The target is the uncharacterized lipoprotein syc1174_c from Synechococcus sp.

Target sequence: CAVGGYAGDALPLARAIASVSDRLITHPNVMNGASLYWPLPNVAYVEGYALDRFAAGDWQLQPVHCNRIGLLLDAAIEPELRIRHQQVAEAAQATLGLSVTAAVITDAPLGVTLRQADSGSTWGTIDRPDSLLRAADQLLKAGCEAIAVIARFPDDPGAIALQDYRQGQGVDPLAGAEAVISHLIVREFQVPCAHAPALQPLPLDASISPRSAAEELGHTFLPCVLAGLSRAPRYRSATESIAESIRPESVDVVIAPETAIGGPGILHWAARGIPILAVAENRSTLDLRPVDLGVPVQHLQTHLEAVGWLAAYKAGLDPAALSPGDRRLSYLNHSVQQATSG

Starting minibinder sequence: SPEELKKLAEEIAKKLAEELAKELGVKVEVEVDQKGNRVFILIYVTVDGKRILHMMNVEYDDPEKLAEEIKAFIEELLKMLKEELEKKLE

In silico complex, binder last:
Amino acid sequence: CAVGGYAGDALPLARAIASVSDRLITHPNVMNGASLYWPLPNVAYVEGYALDRFAAGDWQLQPVHCNRIGLLLDAAIEPELRIRHQQVAEAAQATLGLSVTAAVITDAPLGVTLRQADSGSTWGTIDRPDSLLRAADQLLKAGCEAIAVIARFPDDPGAIALQDYRQGQGVDPLAGAEAVISHLIVREFQVPCAHAPALQPLPLDASISPRSAAEELGHTFLPCVLAGLSRAPRYRSATESIAESIRPESVDVVIAPETAIGGPGILHWAARGIPILAVAENRSTLDLRPVDLGVPVQHLQTHLEAVGWLAAYKAGLDPAALSPGDRRLSYLNHSVQQATSG
Amino acid sequence: SPEELKKLAEEIAKKLAEELAKELGVKVEVEVDQKGNRVFILIYVTVDGKRILHMMNVEYDDPEKLAEEIKAFIEELLKMLKEELEKKLE
């Protein structure tokens, strides 16, 4: 579901997919920085933990008109940077017409630290996870329906990995820790949640990838988080009777990077017999050879092929009919044919 | 299945976290969850009444690699906590 590794690079893809779909369910990172430029009314933003619960059949999604968003600010944020984030939230409310109804500063600094292990795994520490959860609880008790978290992240979270990311290579070194923060909130409270790290402005870089630059032009990461949360569907137990809900049985196709195949969410979709399009795009970072993972997927080279696949599917075609070559019938009674020849 | 992989991760993490708690004499709580193609290992360590979360997440691609990643994480956490406790005693 989530297209990872590139900052601000998913909106053209999301627009193309949305144009050939009745509905697109996706992770906020797919729609990150670029969502400010082009709203997509048939796209539902779902946080990764909730998406997994949806895939598992534990949760259903209730569409909304507008969420009342609560702003959760890490006490560790410096006063000048806090004022910048306050101004951004107020500007987003005024110019985008969304609702940021309450803000809370955590009762203790969250103490986020990050490192990347030699294996490539992300490791982090949150000194005060209790303070994070208490602040979220206050916002919910005040009537907020979605939570935007702004935690103070280290400004230098692994210079080589961040430099590669800014040049359009590798993956966002912050994404793992951001996922843990939103994970904690969504698991505990079952509400839409997204995270915008508080960082000092990054220095100018003439060689920056345009996709990475798109995220930096906003002064903060907060506006796109707010835009995504404003219409994020509510997470409801699958056993509830809710009119016009989105249920996993209504999903027709799953699109994922080949590097994400084999994850628990994908296994749930495979068990349902839903077509899974595994896309190999991005030749600059990894050897993305197809491998036999025991999961029946359709391997595609580019996202453009995925859009074409969806267009054919929506037209009522078997997309395999567009491939070169002939498809032959398979007779289920092979042994009957052999027996009659004897 | 996803549930089988989550259960495996829980068993490994809890066993190693219990060894960590016994060796250091601290209170340790383990939670394992999953989110998309990532497994989250959450270890809460309580020292002097202060509860600190240490976490990792890993994109899993097979159970044996997942087990090795969990073990490496807990071993590194043990090293870091030993260093912190030695500083407090000084």
């Amino acid at each position: 579901c989530a297209v990872g590794g590139y900052a601000g690079d998913a909106l053209p893809l999301a627009r193309a997919i949305a144009s050939v779909s009745d509905r697109l369910i996706t992770h906020p990172n797919v729609m990150n920085g670029a969502s400010l430029y082009w709203p997509l009314p048939n796209v539902a933003y779902v946080e990764g933990y909730a998406l997994d619960r949806f895939a598992a059949g534990d949760w259903q999604l209730q569409p909304v008109h507008c969420n009342r968003i609560g702003l959760l600010l890490d006490a560790a944020i410096e006063p000048e940077l806090r004022i910048r984030h306050q101004q951004v939230a107020e500007a987003a409310q005024a110019t985008l017409g969304l609702s940021v109804t309450a803000a809370v500063i955590t009762d203790a600094p969250l103490g986020v630290t990050l490192r990347q292990a030699d294996s490539g795994s992300t490791w982090g520490t949150i000194d005060r996870p209790d303070s994070l959860l208490r602040a979220a609880d206050q916002l919910l008790k005040a009537g907020c329906e979605a939570i935007a978290v702004i935690a103070r992240f280290p400004d230098d979270p692994g210079a080589i990995a961040l430099q590669d990311y800014r040049q359009g290579q590798g993956v966002d070194p912050l994404a793992g820790a951001e996922a843990v923060i939103s994970h904690l909130i969504v698991r505990e409270f079952q509400v839409p949640c997204a995270h915008a790290p508080a960082l000092q402005p990054l220095p100018l870089d003439a060689s920056i990838s345009p996709r990475s630059a798109a995220e930096e032009l906003g002064h903060t990461f907060l506006p796109c988080v707010l835009a995504g949360l404003s219409r994020a569907p509510r997470y409801r137990s699958a056993t509830e009777s809710i009119a016009e809900s989105i249920r996993p049985e209504s999903v027709d196709v799953v699109i994922a990077p080949e590097t994400a195949i084999g994850g628990p969410g994908i296994l749930h979709w495979a068990a349902r017999g839903i077509p899974i399009l595994a896309v190999a795009e991005n030749r600059s970072t990894l050897d993305l050879r197809p491998v036999d993972l025991g999961v029946p997927v359709q391997h595609l080279q580019t996202h453009l092929e995925a859009v074409g696949w969806l267009a054919a599917y929506k037209a009522g075609l078997d997309p395999a009919a567009l491939s070169p070559g002939d498809r032959r019938l398979s007779y289920l009674n092979h042994s009957v044919q052999q027996a009659t020849s004897g | 299945s996803p549930e089988e992989l989550k259960k495996l991760a829980e068993e490994i993490a809890k066993k190693l976290a219990e060894e960590l708690a016994k060796e250091l004499g601290v209170k340790v709580e383990v939670e394992v969850d999953q989110k998309g193609n990532r497994v989250f290992i959450l270890i809460y360590v309580t020292v002097d009444g202060k509860r600190i979360l240490h976490m990792m997440n890993v994109e899993y691609d097979d159970p044996e690699k997942l087990a090795e990643e969990i073990k490496a994480f807990i071993e590194e956490l043990l090293k870091m906590l030993k260093e912190e406790l030695e500083k407090k005693l000084e």

All structures and effects described here come from computation, and none has been checked by experiment.

## Design 1

The starting binder is the first template, with P2 against target L267 and Q34 against target P264. True or false: would P to Y at position 2 and Q to H at position 34 favor binding?

False; predicted binding is about the same, and the template stays. Y2 hydrogen-bonds to the backbone of target G262, and H34 meets target G263 and P264. The pose shifts and binder L53 and M55 lose hydrophobic contacts, perhaps offsetting the gains.

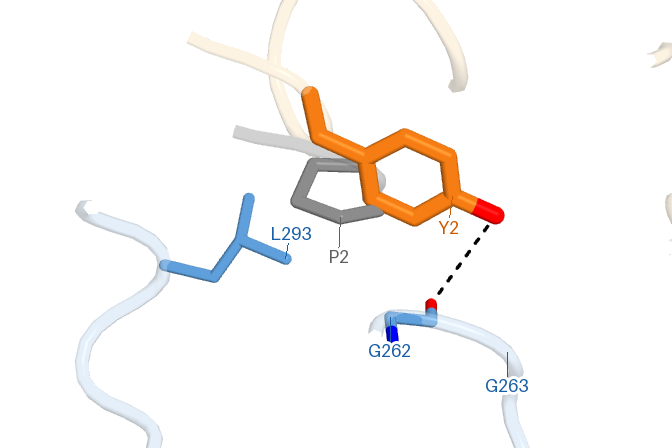
P to Y at position 2 near target G262, G263 and L293, with the old binder overlaid on the new pose (old side chain gray, new orange, target blue). The close-ups each come from a single predicted structure, whose polar contacts are dashed; some don't hold up in repeat predictions, and the text doesn't count them.

## Design 2

Binder R51 grazes target D127 and P129, while L77 has no lasting contact. Binder L53 pairs backbones with target I126 and rests against I126 and P129. What do R to N at position 51, L to Y at position 53 and L to Y at position 77 do to the interaction?

They are predicted to loosen it greatly, so the template stays. The binder cannot be placed reliably, leaving no contacts to interpret. Tyrosine may crowd the strand pairing at 53, but any of the replacements could be responsible.

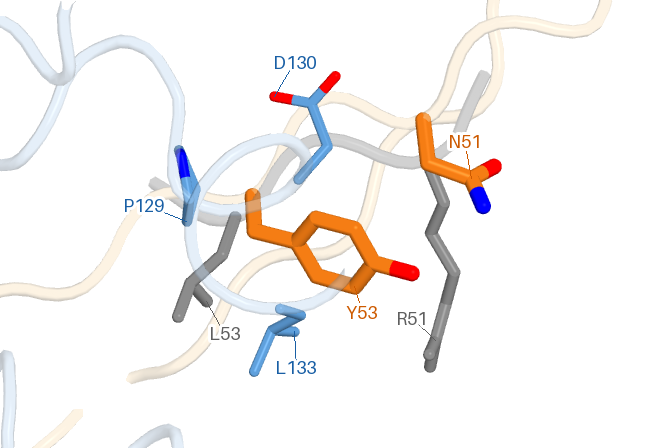
L to Y at position 53 and R to N at position 51 near target P129, D130 and L133, with the old binder overlaid on the new pose.

## Design 3

Binder Q34 touches target P264, M55 lies against target G124 to I126 and V180, and A72 makes no steady contact. Should I expect Q to V at position 34, M to F at position 55 and A to E at position 72 to leave binding intact, or change it?

Expect a large change for the better; this becomes the template. V34 keeps the proline contact, and E72 reaches target W123. F55 retains methionine's contacts and adds target L114 and A177. Its ring plausibly fills this hydrophobic pocket better, though the replacements' effects cannot be separated.

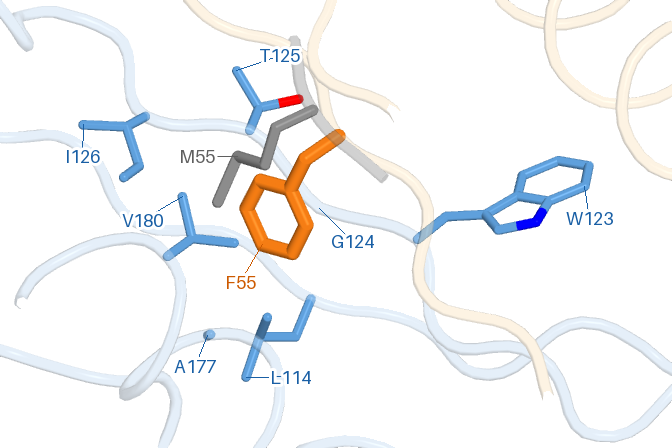
M to F at position 55 among target L114, I126, A177 and V180.

## Design 4

Binder D33, on the first strand, sits near target D52, another negative charge. Is D to S at position 33 expected to enhance or reduce affinity?

Neither is expected, and the template stays. S33 only brushes target H183. Removing the repulsion appears insufficient by itself.

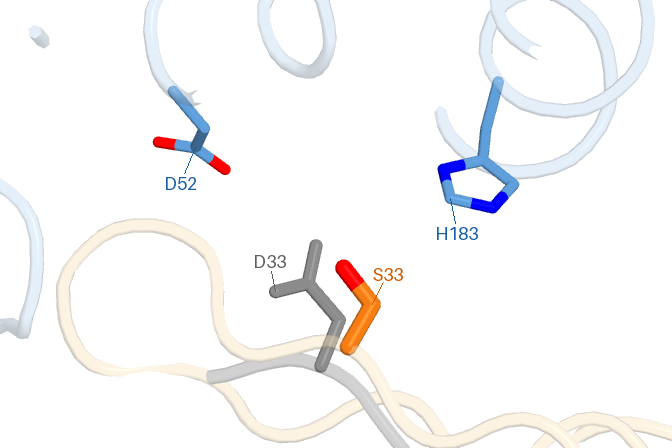
D to S at position 33 near target D52 and H183.

## Design 5

Binder E59, on the third strand, has no consistent partner on the target. True or false: would E to Y at position 59 favor binding?

False; modelled binding hardly changes, and the template is kept. Y59 touches target G120, but contacts lost elsewhere, including binder V34 with target P264, may cancel any benefit.

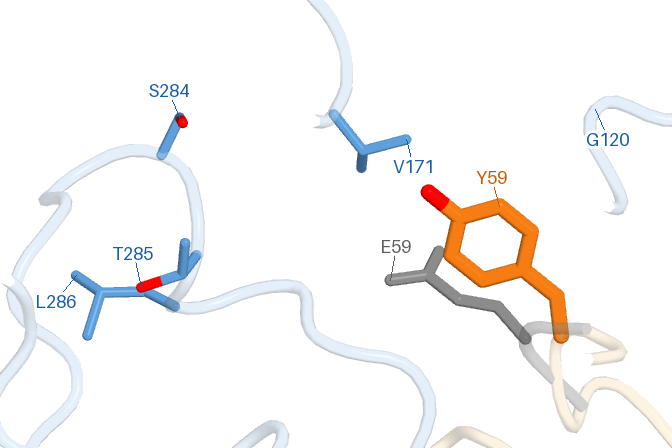
E to Y at position 59 near target G120, V171 and L286.

## Design 6

The template still has D33 close to the like charge of target D52. What does D to T at position 33 do to the interaction?

It tightens the predicted interaction, giving a new template. Binder T33 and K35 both settle against target H183. Since serine also removes the charge, the benefit probably comes from threonine's extra methyl group or its preference for strands.

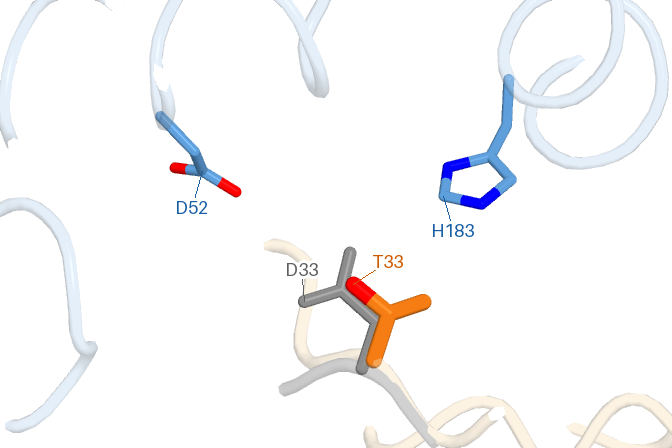
D to T at position 33 near target D52 and H183.

## Design 7

Binder E3 skims target L267, while E31 forms a salt bridge with target R187 and a hydrogen bond with target H183. Should I expect E to I at position 3 and E to Y at position 31 to preserve binding, or change it?

Expect it to remain intact; the template stays. I3 leans on target L267 and Y31 on target R187, so nonpolar contact may compensate for the lost polar bonds.

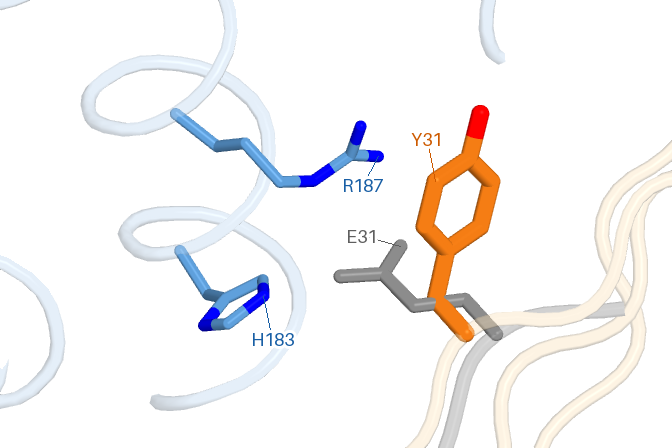
E to Y at position 31 beside target H183 and R187.

## Design 8

Binder L42 lightly touches target V180, H183 and L184, and N57 bonds to the backbone of target T122 through both backbone and side chain. Are L to H at position 42 and N to T at position 57 expected to enhance or reduce affinity?

They are expected to reduce it sharply and are dropped. H42 presses on target H183, and T57 keeps only the backbone pairing. Serine is tolerated at 57 in another design, so a polar histidine beside a hydrophobic patch seems the likelier cause, though it is not tested alone.

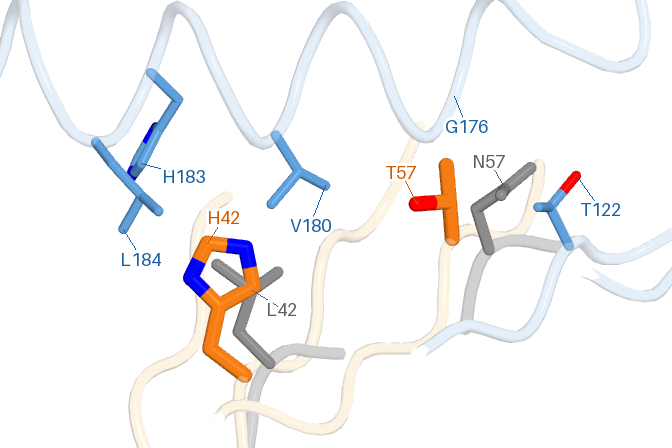
N to T at position 57 and L to H at position 42 near target T122, V180, H183 and L184.

## Design 9

Binder I52 lies against target D127, and N57 still bonds to target T122. True or false: would I to R at position 52 and N to Y at position 57 favor binding?

True, as modelled, and both enter the template. R52 forms a salt bridge with target D127. Y57 keeps the strand pairing, covers target T122 and G176, and hydrogen-bonds to the backbone of target P173. The matched charge, the ring's longer reach or both could explain the gain.

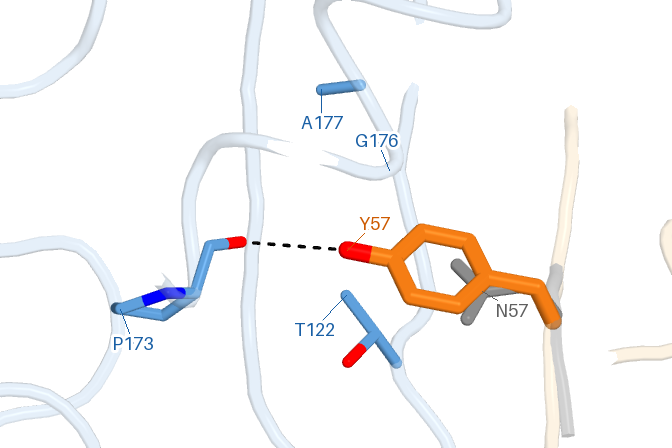
N to Y at position 57 near target T122, P173 and G176.

## Design 10

Binder K35 lies along target A179 and H183, hydrogen-bonding to the latter, and G36 in the adjoining loop just reaches target A260. What do K to V at position 35 and G to I at position 36 do to the interaction?

They loosen it in the prediction, so the template stays. V35 contacts target G48 and H183, while I36 meets target A2, H27 and G265. Lost hydrogen bonds from binder positions 31 and 35 to target H183 may matter, but another design tolerates that loss, so the loop may need glycine's flexibility.

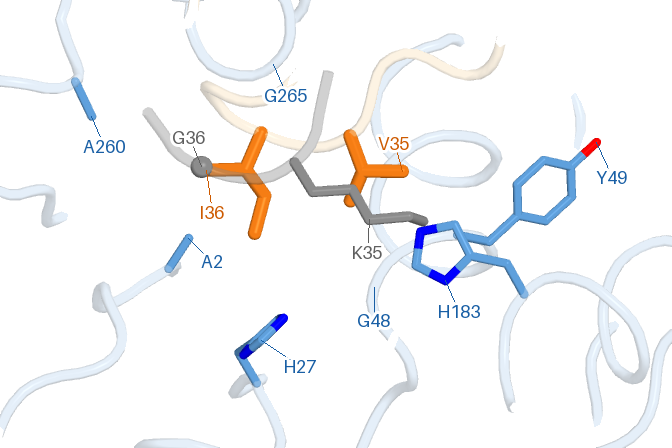
K to V at position 35 and G to I at position 36 near target H27, G48, H183 and G265.

## Design 11

Binder P2 rests on target G262, V291 and L293, V58 on target S121, and F73 on target W123. Should I expect P to Q at position 2, V to L at position 58 and F to V at position 73 to leave binding intact, or change it?

Expect a change for the worse; none is kept. Q2 hydrogen-bonds to the backbone of target G263 but leaves V291 and L293. Binder L58 scarcely reaches its serine partner, and V73 offers the tryptophan a smaller side chain. Poorer packing at any of these sites could be the cause.

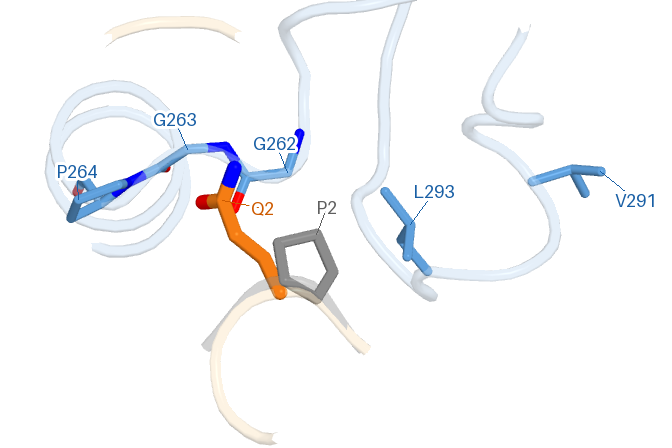
P to Q at position 2 near target G262, G263, V291 and L293.

## Design 12

Binder K35 contacts target A179 and H183, and Y57 engages target T122, P173 and G176. Are K to S at position 35 and Y to S at position 57 expected to enhance or reduce affinity?

They are expected to do neither, and the template stands. S57 retains just the backbone pairing, while S35 hydrogen-bonds to target G48, Y49 and D52. These new bonds may make up for the missing ring.

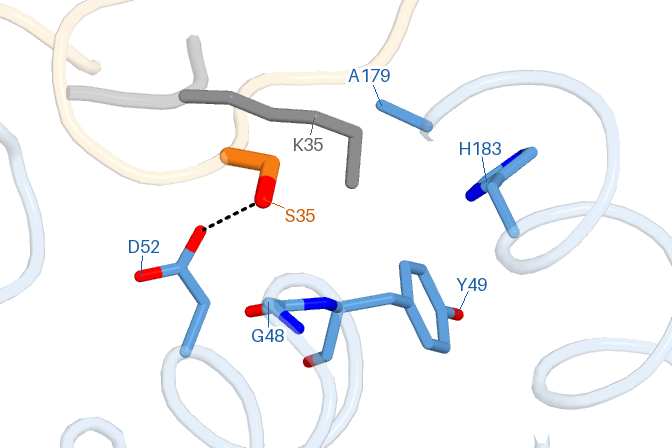
K to S at position 35 near target G48, Y49, D52 and H183.

## Design 13

Binder F55 occupies the pocket lined by target L114, I126, A177 and V180, while E59 has no steady partner. True or false: would F to H at position 55 and E to H at position 59 favor binding?

False; predicted binding is far weaker, and the template stays. H55 keeps its backbone bond to target G124 but loses target L114, T125 and I126. Binder H59 makes no lasting contact, so the smaller, more polar ring in the pocket is the likelier cause.

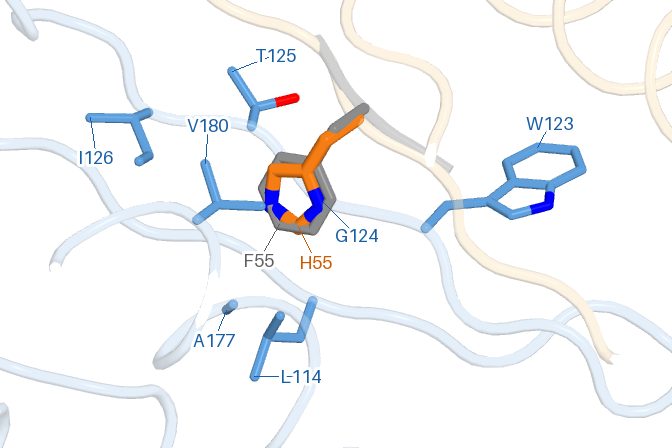
F to H at position 55 among target L114, G124, I126 and V180.

## Design 14

Binder R52 touches target T125 and forms a salt bridge with target D127. What does R to H at position 52 do to the interaction?

Nothing notable; the computed interaction holds, and the template keeps arginine. H52 hydrogen-bonds to the side chain and backbone of target D127, which apparently substitutes for the salt bridge.

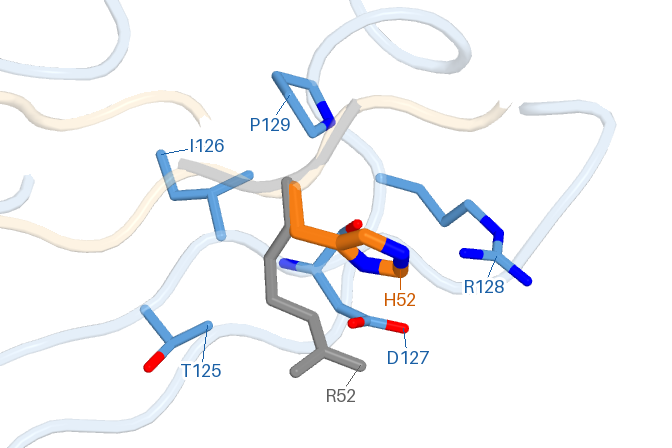
R to H at position 52 near target T125 and D127.

## What the target wants

The best design overall is design 9, predicted to bind far better than the start. It carries the replacements T33, V34, R52, F55, Y57 and E72.

Its sequence: SPEELKKLAEEIAKKLAEELAKELGVKVEVEVTVKGNRVFILIYVTVDGKRRLHFMYVEYDDPEKLAEEIKEFIEELLKMLKEELEKKLE

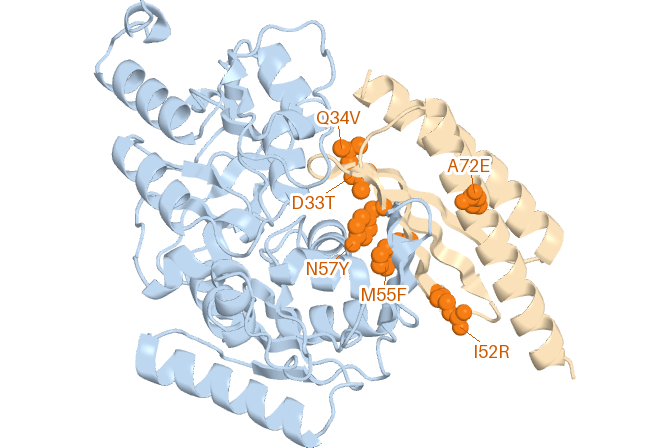
The final complex, with the target pale blue, the binder pale orange and side chains that differ from the start as orange spheres.

The predictions favor a binder strand whose positions 53, 55 and 57 pair with the backbone of target I126, G124 and T122. The best combination has leucine at 53, a large nonpolar ring at 55 and tyrosine at 57, although serine serves there alongside S35. At 52, arginine or histidine supplies a polar partner for target D127.

Around this strand, they favor threonine at 33 against target H183, while 31 can meet target R187 with an acid or a ring. The best design also sets P2 against target V291 and L293, V34 against target P264, and E72, F73 and E76 around target W123.

The main thing to avoid appears to be histidine at the hydrophobic positions 55 and 42. Tyrosine at 53, a bulky replacement for G36, and loss of P2 or F73 are also suspect, though each warning comes from a design with several replacements.